Substitutions in a nanobody directed at a Eucalyptus protein

The target was a plastocyanin-like domain-containing protein from Eucalyptus grandis, possibly a single domain of it.

Target sequence: MGFAEPRWVRFSWDVEKMVDPKHVQFIVINGDRTAPTIRAQRGDIIVVQVRDGLGEDLVIVWQGVEKCKGADQPNPAGQVVTHYCLVAKQAGVFSYQAQSKLQRDAGLQGSIVVL

Starting nanobody, numbered sequentially along the chain: QVQLQESGGGLVQAGGSLRLSCAASGNVFDDLVFGWYRQAPGKERELVASIFLVHIAYYADSVKGRFTISRDNAKNTVYLQMNSLKPEDTAVYYCAARPLIDDDDEDDDDGRIAYWGQGTQVTVSS

The predicted pose of the binder on its target:
């Protein structure tokens, strides 16, 4: 009872590409054009489970937040999703974005808020 | 539930290596995070390492670079490879399992429900 233990919190993202009536491509995450804000507590381990529905390479860059050990290893064989793992060591506001500029411009960028 | 049984503890000289095993049985499902904890005499139990799936791991600062947690899903077994052991690593080591917390869970029961093994003694002599 008196030991500190991190919570493991999962965010499940389904990432898709959409085209509006004016032929502009944009990215939705879980059907929402506004990229989600990840909200966590200091000490949390954040797992972002990403189902890549773009039909192209997707790499997300997490700025200012430490990655878990082994997070850059391949997912298990046959997996449909990519997992990112972050450690919310410090309270603050941090960001994430697609590595691809085209994907960033299409809306794949957002915030991480650690309380 | 989930039943956990540790094995592999023992006496080892400082600088040596030891591998702990945690066999899981019962209703073992994909959303479990497995962890190794330790408790030295007179101290509080502390987290050593945790693993989700087969490759997503977290380590306490005191063991980074020396210990490796891993999981074999075919055997439902979690391992802790302990290298460069020090006398301060002497403790009873426990395996535990608990569910992940989904961000869309309106009822935040916190995932403090944990299944524990009975522990295995590791003693590191100088």
């Amino acid at each position: 009872m008196g030991f500190a233990e991190p919570r493991w919190v999962r965010f499940s993202w389904d990432v898709e590409k959409m085209v509006d009536p004016k032929h502009v491509q944009f990215i939705v995450i879980n059907g929402d054009r506004t990229a989600p804000t990840i909200r966590a507590q200091r000490g949390d381990i954040i797992v972002v489970q990403v189902r890549d529905g773009l039909g192209e390479d997707l790499v997300i860059v997490w700025q200012g937040v430490e990655k878990c050990k082994g997070a850059d290893q391949p997912n298990p064989a046959g997996q449909v999703v990519t997992h990112y793992c972050l450690v919310a060591k410090q309270a603050g506001v941090f960001s994430y974005q697609a590595q691809s500029k085209l994907q960033r411009d299409a809306g794949l960028q957002g915030s991480i808020v650690v309380l | 539930q989930v039943q956990l049984q540790e094995s592999g503890g023992g006496l080892v000289q400082a600088g040596g290596s030891l591998r702990l095993s945690c066999a899981a049985s019962g209703n073992v499902f994909d959303d479990l995070v497995f962890g190794w904890y330790r408790q030295a005499p007179g101290k509080e139990r502390e987290l050593v390492a945790s693993i989700f799936l087969v490759h997503i791991a977290y380590y306490a600062d005191s063991v980074k670079g020396r210990f490796t947690i891993s999981r074999d899903n075919a055997k439902n077994t979690v391992y802790l490879q302990m290298n460069s052991l020090k006398p301060e690593d002497t403790a009873v080591y426990y395996c535990a399992a608990r569910p992940l917390i989904d961000d869309d869970d309106e009822d935040d029961d916190d995932g403090r429900i944990a299944y524990w093994g009975q522990g295995t003694q590791v003693t590191v002599s100088s």

All complexes were modeled, and all binding outcomes are predictions rather than measurements.

1. The starting nanobody served as the first template. Its phenylalanine 52, which lay in CDR2 against target Trp8 and Val47, was changed to tyrosine. The prediction was that binding would be about unchanged, and the template was retained. Tyr52 kept the ring contacts and added a hydrogen bond to target Arg10, which perhaps only repaid the cost of taking those polar groups out of water.

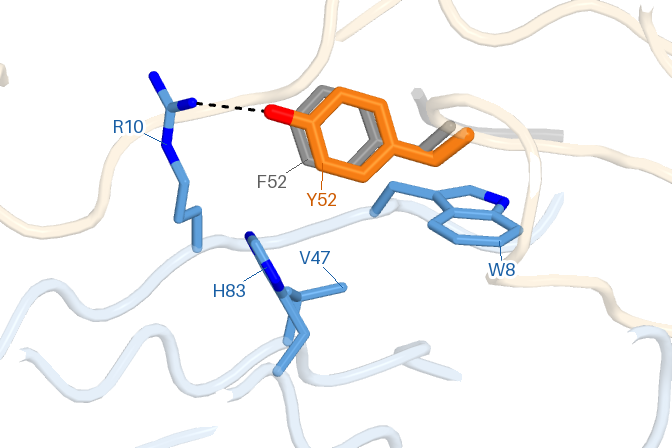
Phenylalanine 52 to tyrosine near target Trp8, Arg10 and Val47, with the old side chain gray, the new one orange and target residues blue. The close-ups each come from a single predicted structure, whose polar contacts are dashed; some don't hold up in repeat predictions, and the text doesn't count them.

2. Serine 50, a CDR2 residue resting on target Trp8, was changed to isoleucine. Against the template, predicted binding was far weaker, and the substitution was dropped. The variant could not be placed reliably on the target. Isoleucine ordinarily suits an aromatic neighbor, but the space beside this indole may have been too tight for it.

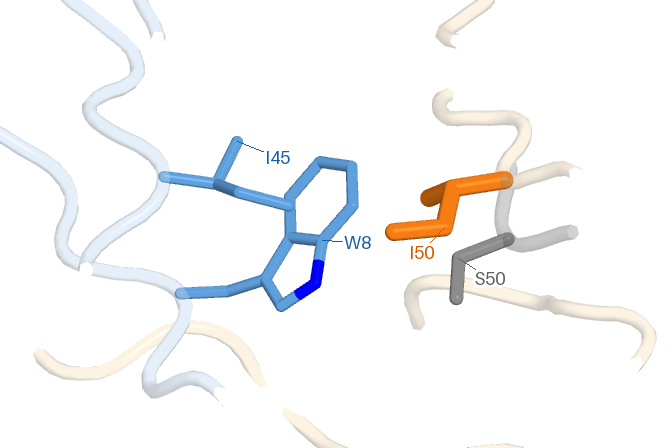
Serine 50 to isoleucine, with target Trp8 and Ile45.

3. Valine 33 to alanine in CDR1 was combined with serine 50 to tyrosine and, in CDR3, aspartate 103 to serine. Val33 and Ser50 had touched target Trp8, while Asp103 had met target Phe11 and shared a backbone hydrogen bond with Arg10. For predicted binding, the combination was severely detrimental, and it was discarded. No dependable complex emerged. Crowding at position 50 was plausible, although the three effects could not be separated.

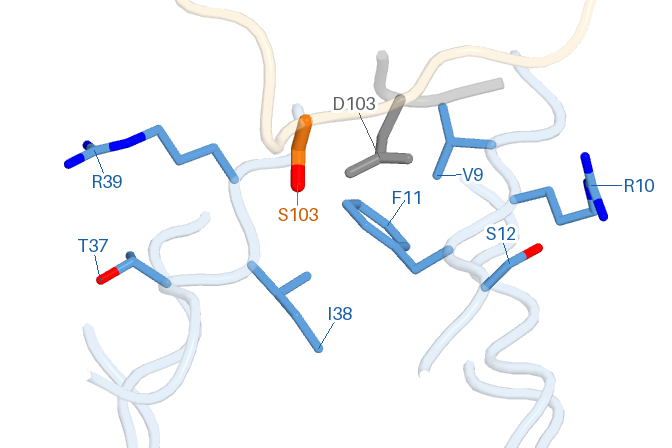
Aspartate 103 to serine, with target Val9, Arg10, Phe11 and Ser12.

4. Alanine 57 to proline and tyrosine 59 to lysine, both in CDR2, accompanied arginine 98 to serine in CDR3. Ala57 had paired with the backbone of target Lys69, Tyr59 had leaned on that lysine, and Arg98 had formed a salt bridge with target Glu5. The variant was expected to bind far less strongly and was set aside. Its position on the target was uncertain. Proline restricts the backbone and lacks an amide hydrogen, so it may have disturbed the pairing, but it was not tested alone.

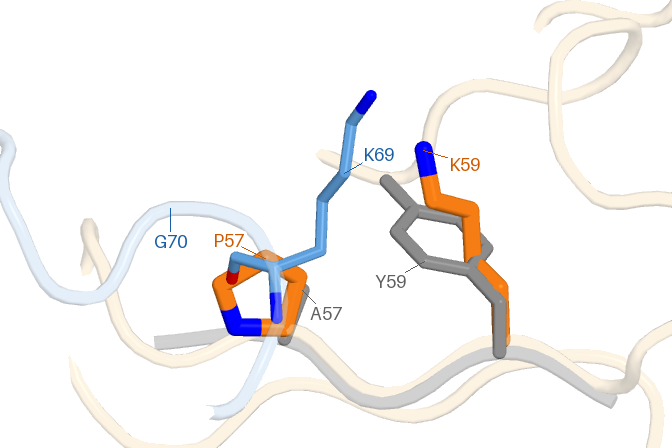
Alanine 57 to proline and tyrosine 59 to lysine, laid onto the template's pose beside target Lys69 and Gly70.

5. Aspartate 103, adjoining target Arg10 and Phe11, was changed to glutamate. The models suggested essentially unaltered binding, so the template stood. Glu103 preserved both contacts, although binder Arg98 no longer packed on target Glu5. The hydrogen bond to Arg10 ran between backbones and presumably depended little on side-chain length.

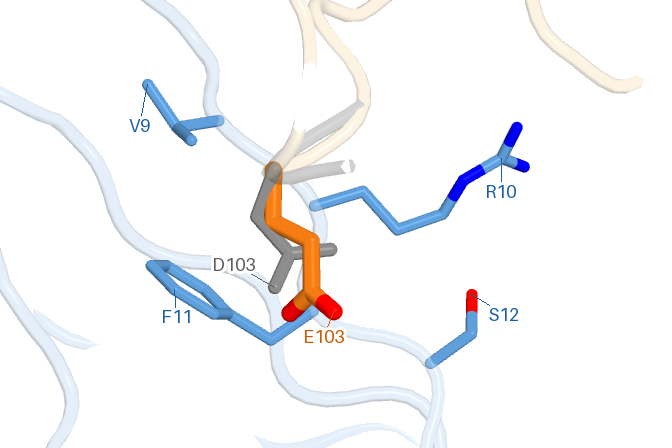
Aspartate 103 to glutamate, with target Arg10, Phe11 and Ser12.

6. Isoleucine 51 in CDR2, which only grazed target Trp8, was changed to histidine. Relative to the template, computed binding was weaker, and isoleucine was kept. The models did not settle on a trustworthy arrangement. So marginal a contact could hardly explain the loss; Ile51 may instead have supported the loop from within.

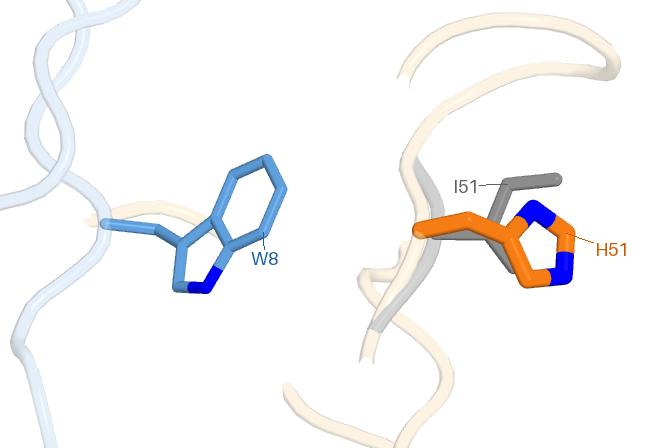
Isoleucine 51 to histidine, with target Trp8.

7. Isoleucine 51 to arginine, isoleucine 56 to valine and alanine 57 to tryptophan were made together in CDR2. Ile51 had brushed target Trp8, Ile56 had covered Trp8, His83 and Cys85, and Ala57 had bonded to the Lys69 backbone. In terms of modeled binding, the set was highly unfavorable and went no further. No reliable pose was found. A charge at 51, reduced packing at 56 or bulk at 57 could each have contributed.

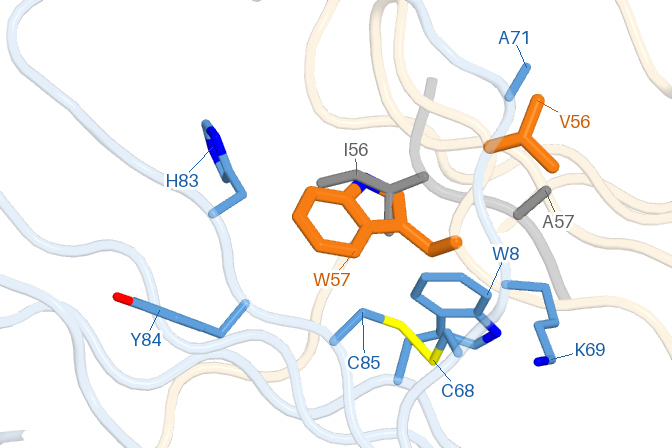
Alanine 57 to tryptophan and isoleucine 56 to valine, with target Trp8, Lys69, His83 and Cys85.

8. Aspartate 31 to tyrosine in CDR1 was joined by valine 33 to tryptophan and aspartate 103 to valine. Asp31 had formed a salt bridge with target Arg10, Val33 had touched Trp8, and Asp103 had met Arg10 and Phe11. The variant was predicted to bind much less strongly and was abandoned. Its binding geometry was unresolved. Removing two carboxylates near an arginine while adding bulk beside Trp8 offered a likely collective explanation.

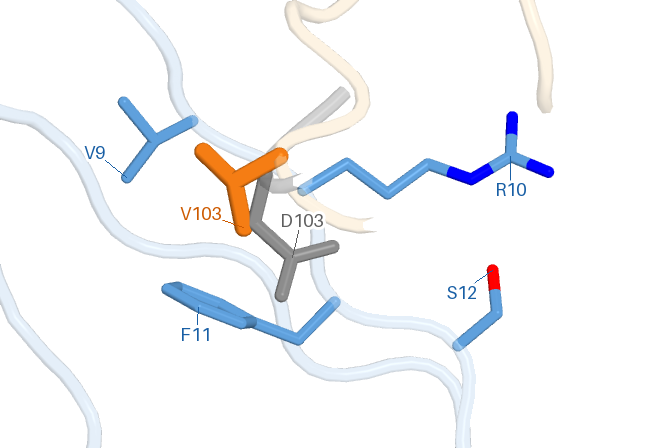
Aspartate 103 to valine, with target Val9, Arg10, Phe11 and Ser12.

9. Leucine 100, which lay in CDR3 against target Trp8 and Arg10, was changed to isoleucine. The prediction was that this strengthened binding, and the variant became the template. Ile100 kept those contacts and also reached target Val47, while binder Arg98 lost its packing on target Glu5. Because the two residues are isomers, the gain probably came from shape: branching nearer the backbone seemed to fit this strand surface better.

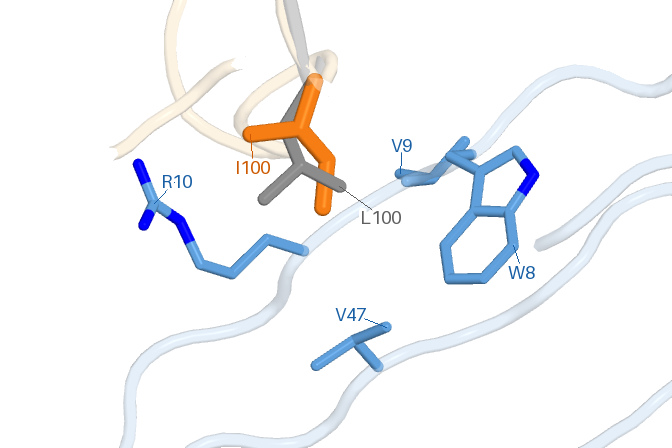
Leucine 100 to isoleucine, with target Trp8, Val9, Arg10 and Val47.

10. Phenylalanine 52, in contact with target Trp8 and Val47, was changed to methionine. Compared with the new template, predicted binding was far weaker, and the ring was retained. Met52 still touched Trp8 but no longer reached Val47. Since tyrosine had been tolerated, the site appeared to need a broad, rigid ring rather than hydrophobicity alone.

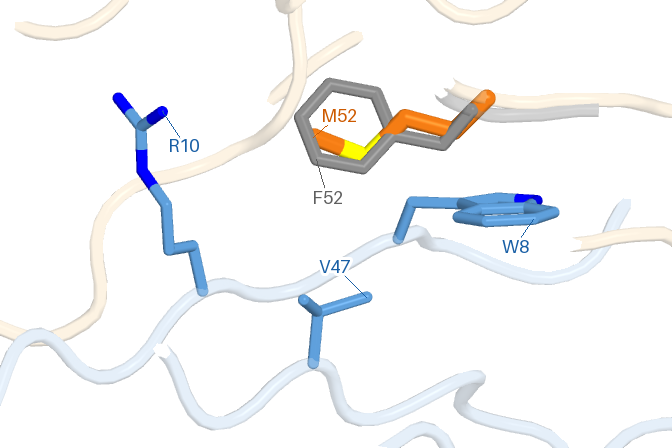
Phenylalanine 52 to methionine, with target Trp8, Arg10 and Val47.

11. Valine 33, another neighbor of target Trp8, was changed to tyrosine. As far as modeled binding went, the substitution was detrimental, and it was not adopted. Tyr33 still packed on Trp8 and found no new partner. The contacts did not explain the decline, though the larger ring may have fitted awkwardly.

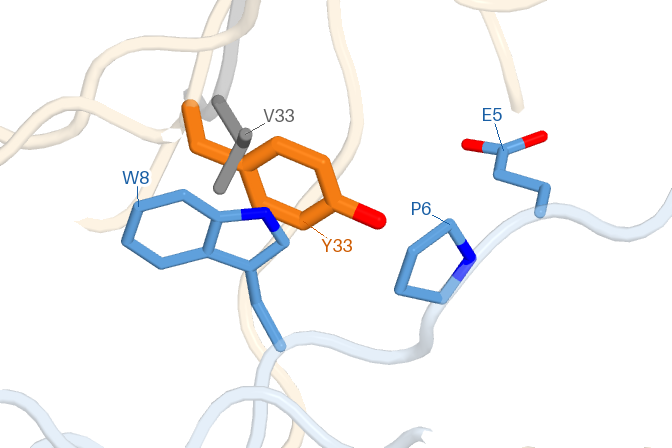
Valine 33 to tyrosine, with target Glu5, Pro6 and Trp8.

12. Serine 50 to threonine, alanine 57 to threonine and tyrosine 59 to lysine were combined. Ser50 had rested on target Trp8, and the other two had engaged target Lys69. The variant was expected to bind less strongly and was left behind. Thr50 gained a hydrogen bond to Trp8, and binder Arg98 regained its packing on target Glu5. However, Thr57 bonded to the Lys69 backbone without the former backbone pairing, and Lys59 scarcely met Lys69. Looser contact there, perhaps with repulsion between the lysines, may have outweighed the gains.

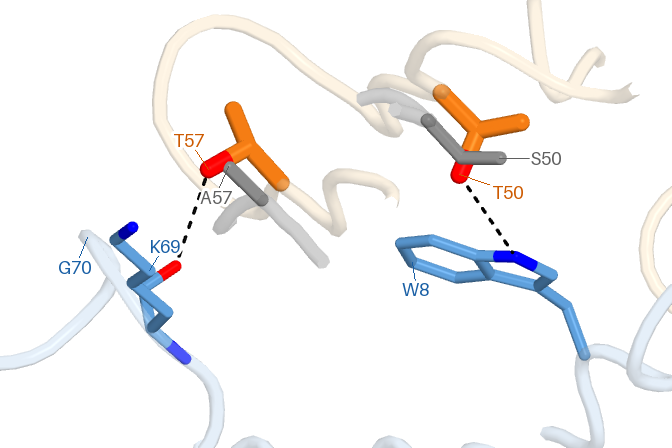
Alanine 57 to threonine and serine 50 to threonine, with target Trp8, Lys69 and Gly70.

13. Aspartate 102, a CDR3 salt-bridge partner of target Arg10, was changed to glutamate. The calculations pointed to about the same binding, and the template was kept. Glu102 preserved the bridge and added packing against the arginine. The charge apparently mattered more than the length of the chain carrying it.

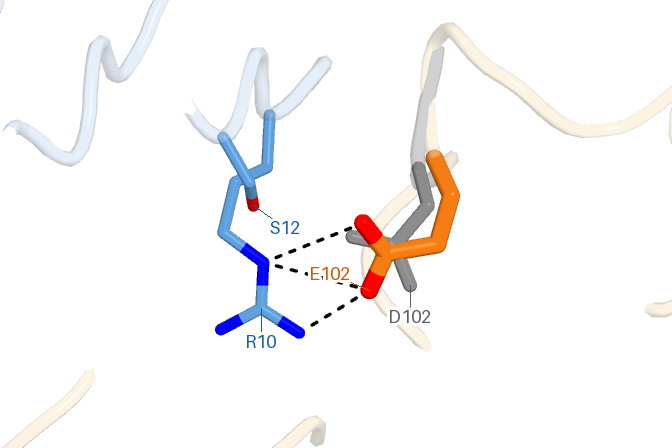
Aspartate 102 to glutamate, with target Arg10 and Ser12.

14. Leucine 32 to threonine in CDR1 accompanied histidine 55 to arginine and alanine 57 to lysine in CDR2. Leu32 had no stable target contact, His55 touched target Gln73 in this template, and Ala57 paired with the Lys69 backbone. Beside the template, computed binding was weaker, and the set was rejected. Thr32 remained out of contact, Arg55 shifted to target Pro74 and Pro76, and Lys57 only skimmed Cys68 and Lys69. The lost backbone pairing was a possible cause, though not an isolated one.

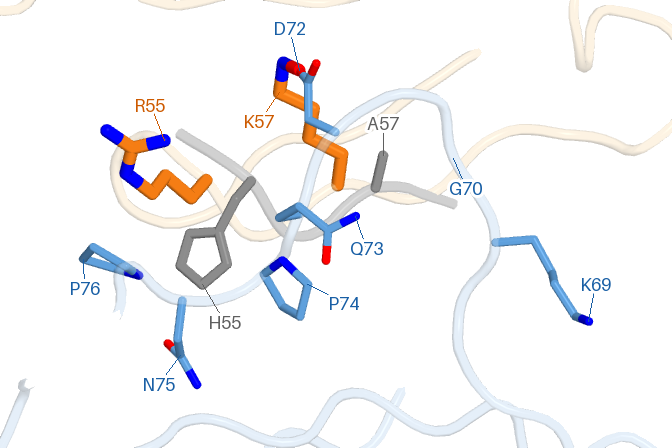
Histidine 55 to arginine and alanine 57 to lysine, with target Lys69, Gln73, Pro74 and Pro76.

15. Aspartate 31 to tyrosine, isoleucine 100 to glycine and aspartate 102 to threonine were introduced together. Both aspartates had formed salt bridges with target Arg10, and Ile100 had covered Trp8, Arg10 and Val47. For predicted binding, the combination was very damaging, and the template remained. The models gave no convincing complex, plausibly because charge pairing and nonpolar packing were removed at once.

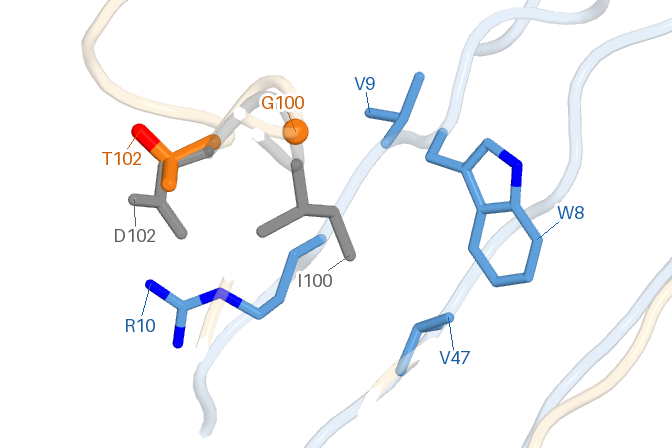
Isoleucine 100 to glycine and aspartate 102 to threonine, with target Trp8, Arg10 and Val47.

16. Tyrosine 59, which leaned on target Lys69, was changed to glutamine. The variant was predicted to bind about as strongly and did not replace the template. Gln59 packed on Lys69 and Gly70 and formed a backbone hydrogen bond with Lys69. Binder Ala57 also reached target Gly70 and Ala71, and Arg98 packed on target Glu5 again. These additions may simply have offset the loss of the ring.

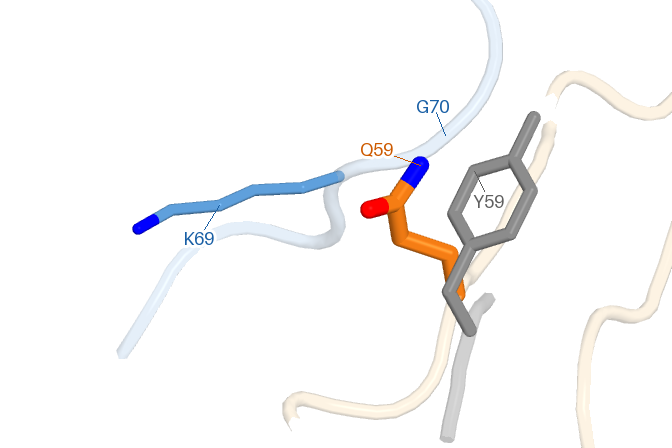
Tyrosine 59 to glutamine, with target Lys69 and Gly70.

17. Phenylalanine 52 to tyrosine was combined with arginine 98 to glutamine and arginine 112 to lysine, the latter two in CDR3. Phe52 had touched target Trp8 and Val47, Arg98 had bridged to Glu5, and Arg112 had no lasting target contact. The models indicated stronger binding, and all three substitutions entered the template. Tyr52 again added a hydrogen bond to target Arg10. Gln98 exchanged the salt bridge for a hydrogen bond to the target Pro6 backbone, binder Ile113 settled on Glu5, and Lys112 stayed clear. Tyr52 alone had been neutral in the first template, so the gain may have involved the rearrangement around position 98, but no single substitution could be credited.

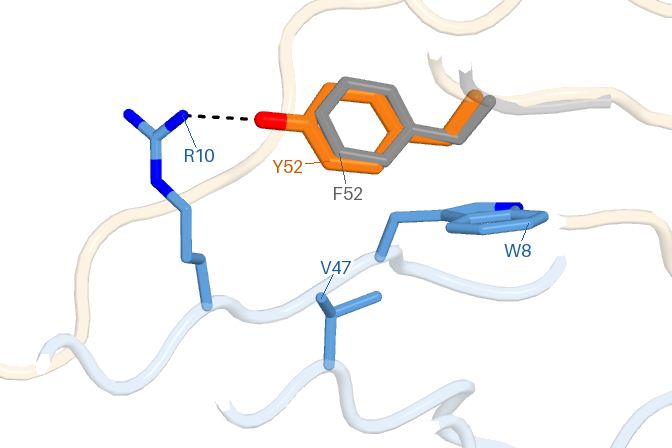
Phenylalanine 52 to tyrosine, with target Trp8, Arg10 and Val47.

18. Aspartate 104, a CDR3 residue without steady target contact, was changed to lysine. Against the template, predicted binding was roughly equivalent, and aspartate was kept. Lys104 likewise found no partner, which probably explained why even a charge reversal mattered so little.

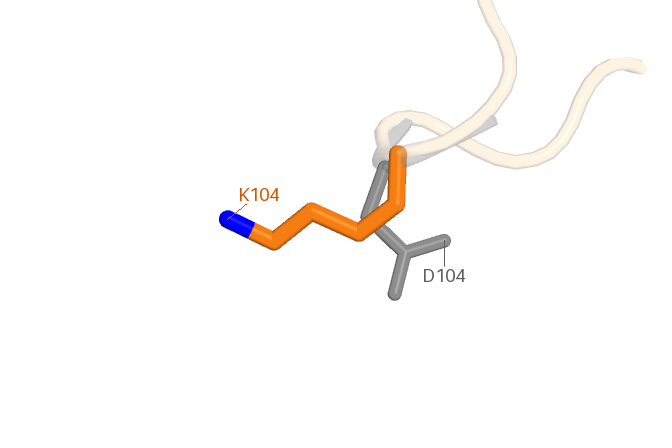
Aspartate 104 to lysine, with no target residue close enough to be drawn.

Variant 17 was the best overall, with far stronger predicted binding than the starting nanobody and a confidently modeled interface. It carried Tyr52, Gln98, Ile100 and Lys112.

Final sequence: QVQLQESGGGLVQAGGSLRLSCAASGNVFDDLVFGWYRQAPGKERELVASIYLVHIAYYADSVKGRFTISRDNAKNTVYLQMNSLKPEDTAVYYCAAQPIIDDDDEDDDDGKIAYWGQGTQVTVSS

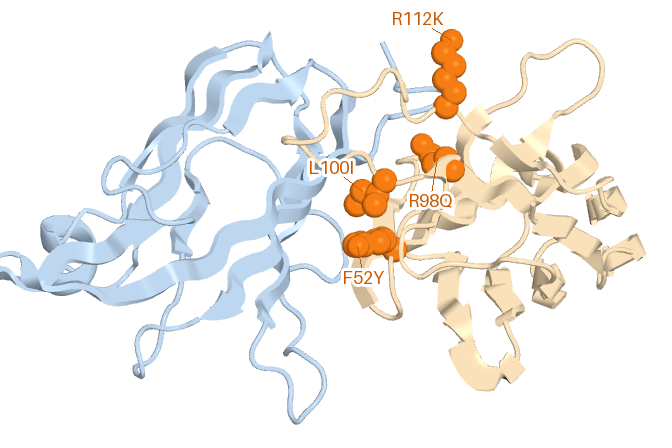
The final complex, with the target pale blue, the binder pale orange and the side chains that differ from the start as orange spheres.

The predictions favored a close, shape-matched fit around target Trp8 and Val47. The binder supplied it with compact Val33 and Ser50, an aromatic ring at 52 and isoleucine rather than leucine at 100, alongside Ile56 and Tyr58. Target Arg10 was met by carboxylates at binder positions 31 and 102, the latter either aspartate or glutamate, and by a hydrogen bond from Tyr52. Backbone hydrogen bonds joined binder Ile101 and Asp103 to the target strand bearing Trp8 and Arg10, and binder Ala57 to target Lys69. At the margins, binder Lys64 paired with target Glu66, and neutral Gln98 bonded to the target Pro6 backbone, with no evident need for a salt bridge to Glu5.

The models disfavored bulk at binder positions 33 and 50, methionine at 52 and histidine at 51. Variants that replaced Ala57 or removed carboxylates near target Arg10 also fared poorly, although always with other substitutions present. Extra contacts alone did not ensure stronger predicted binding.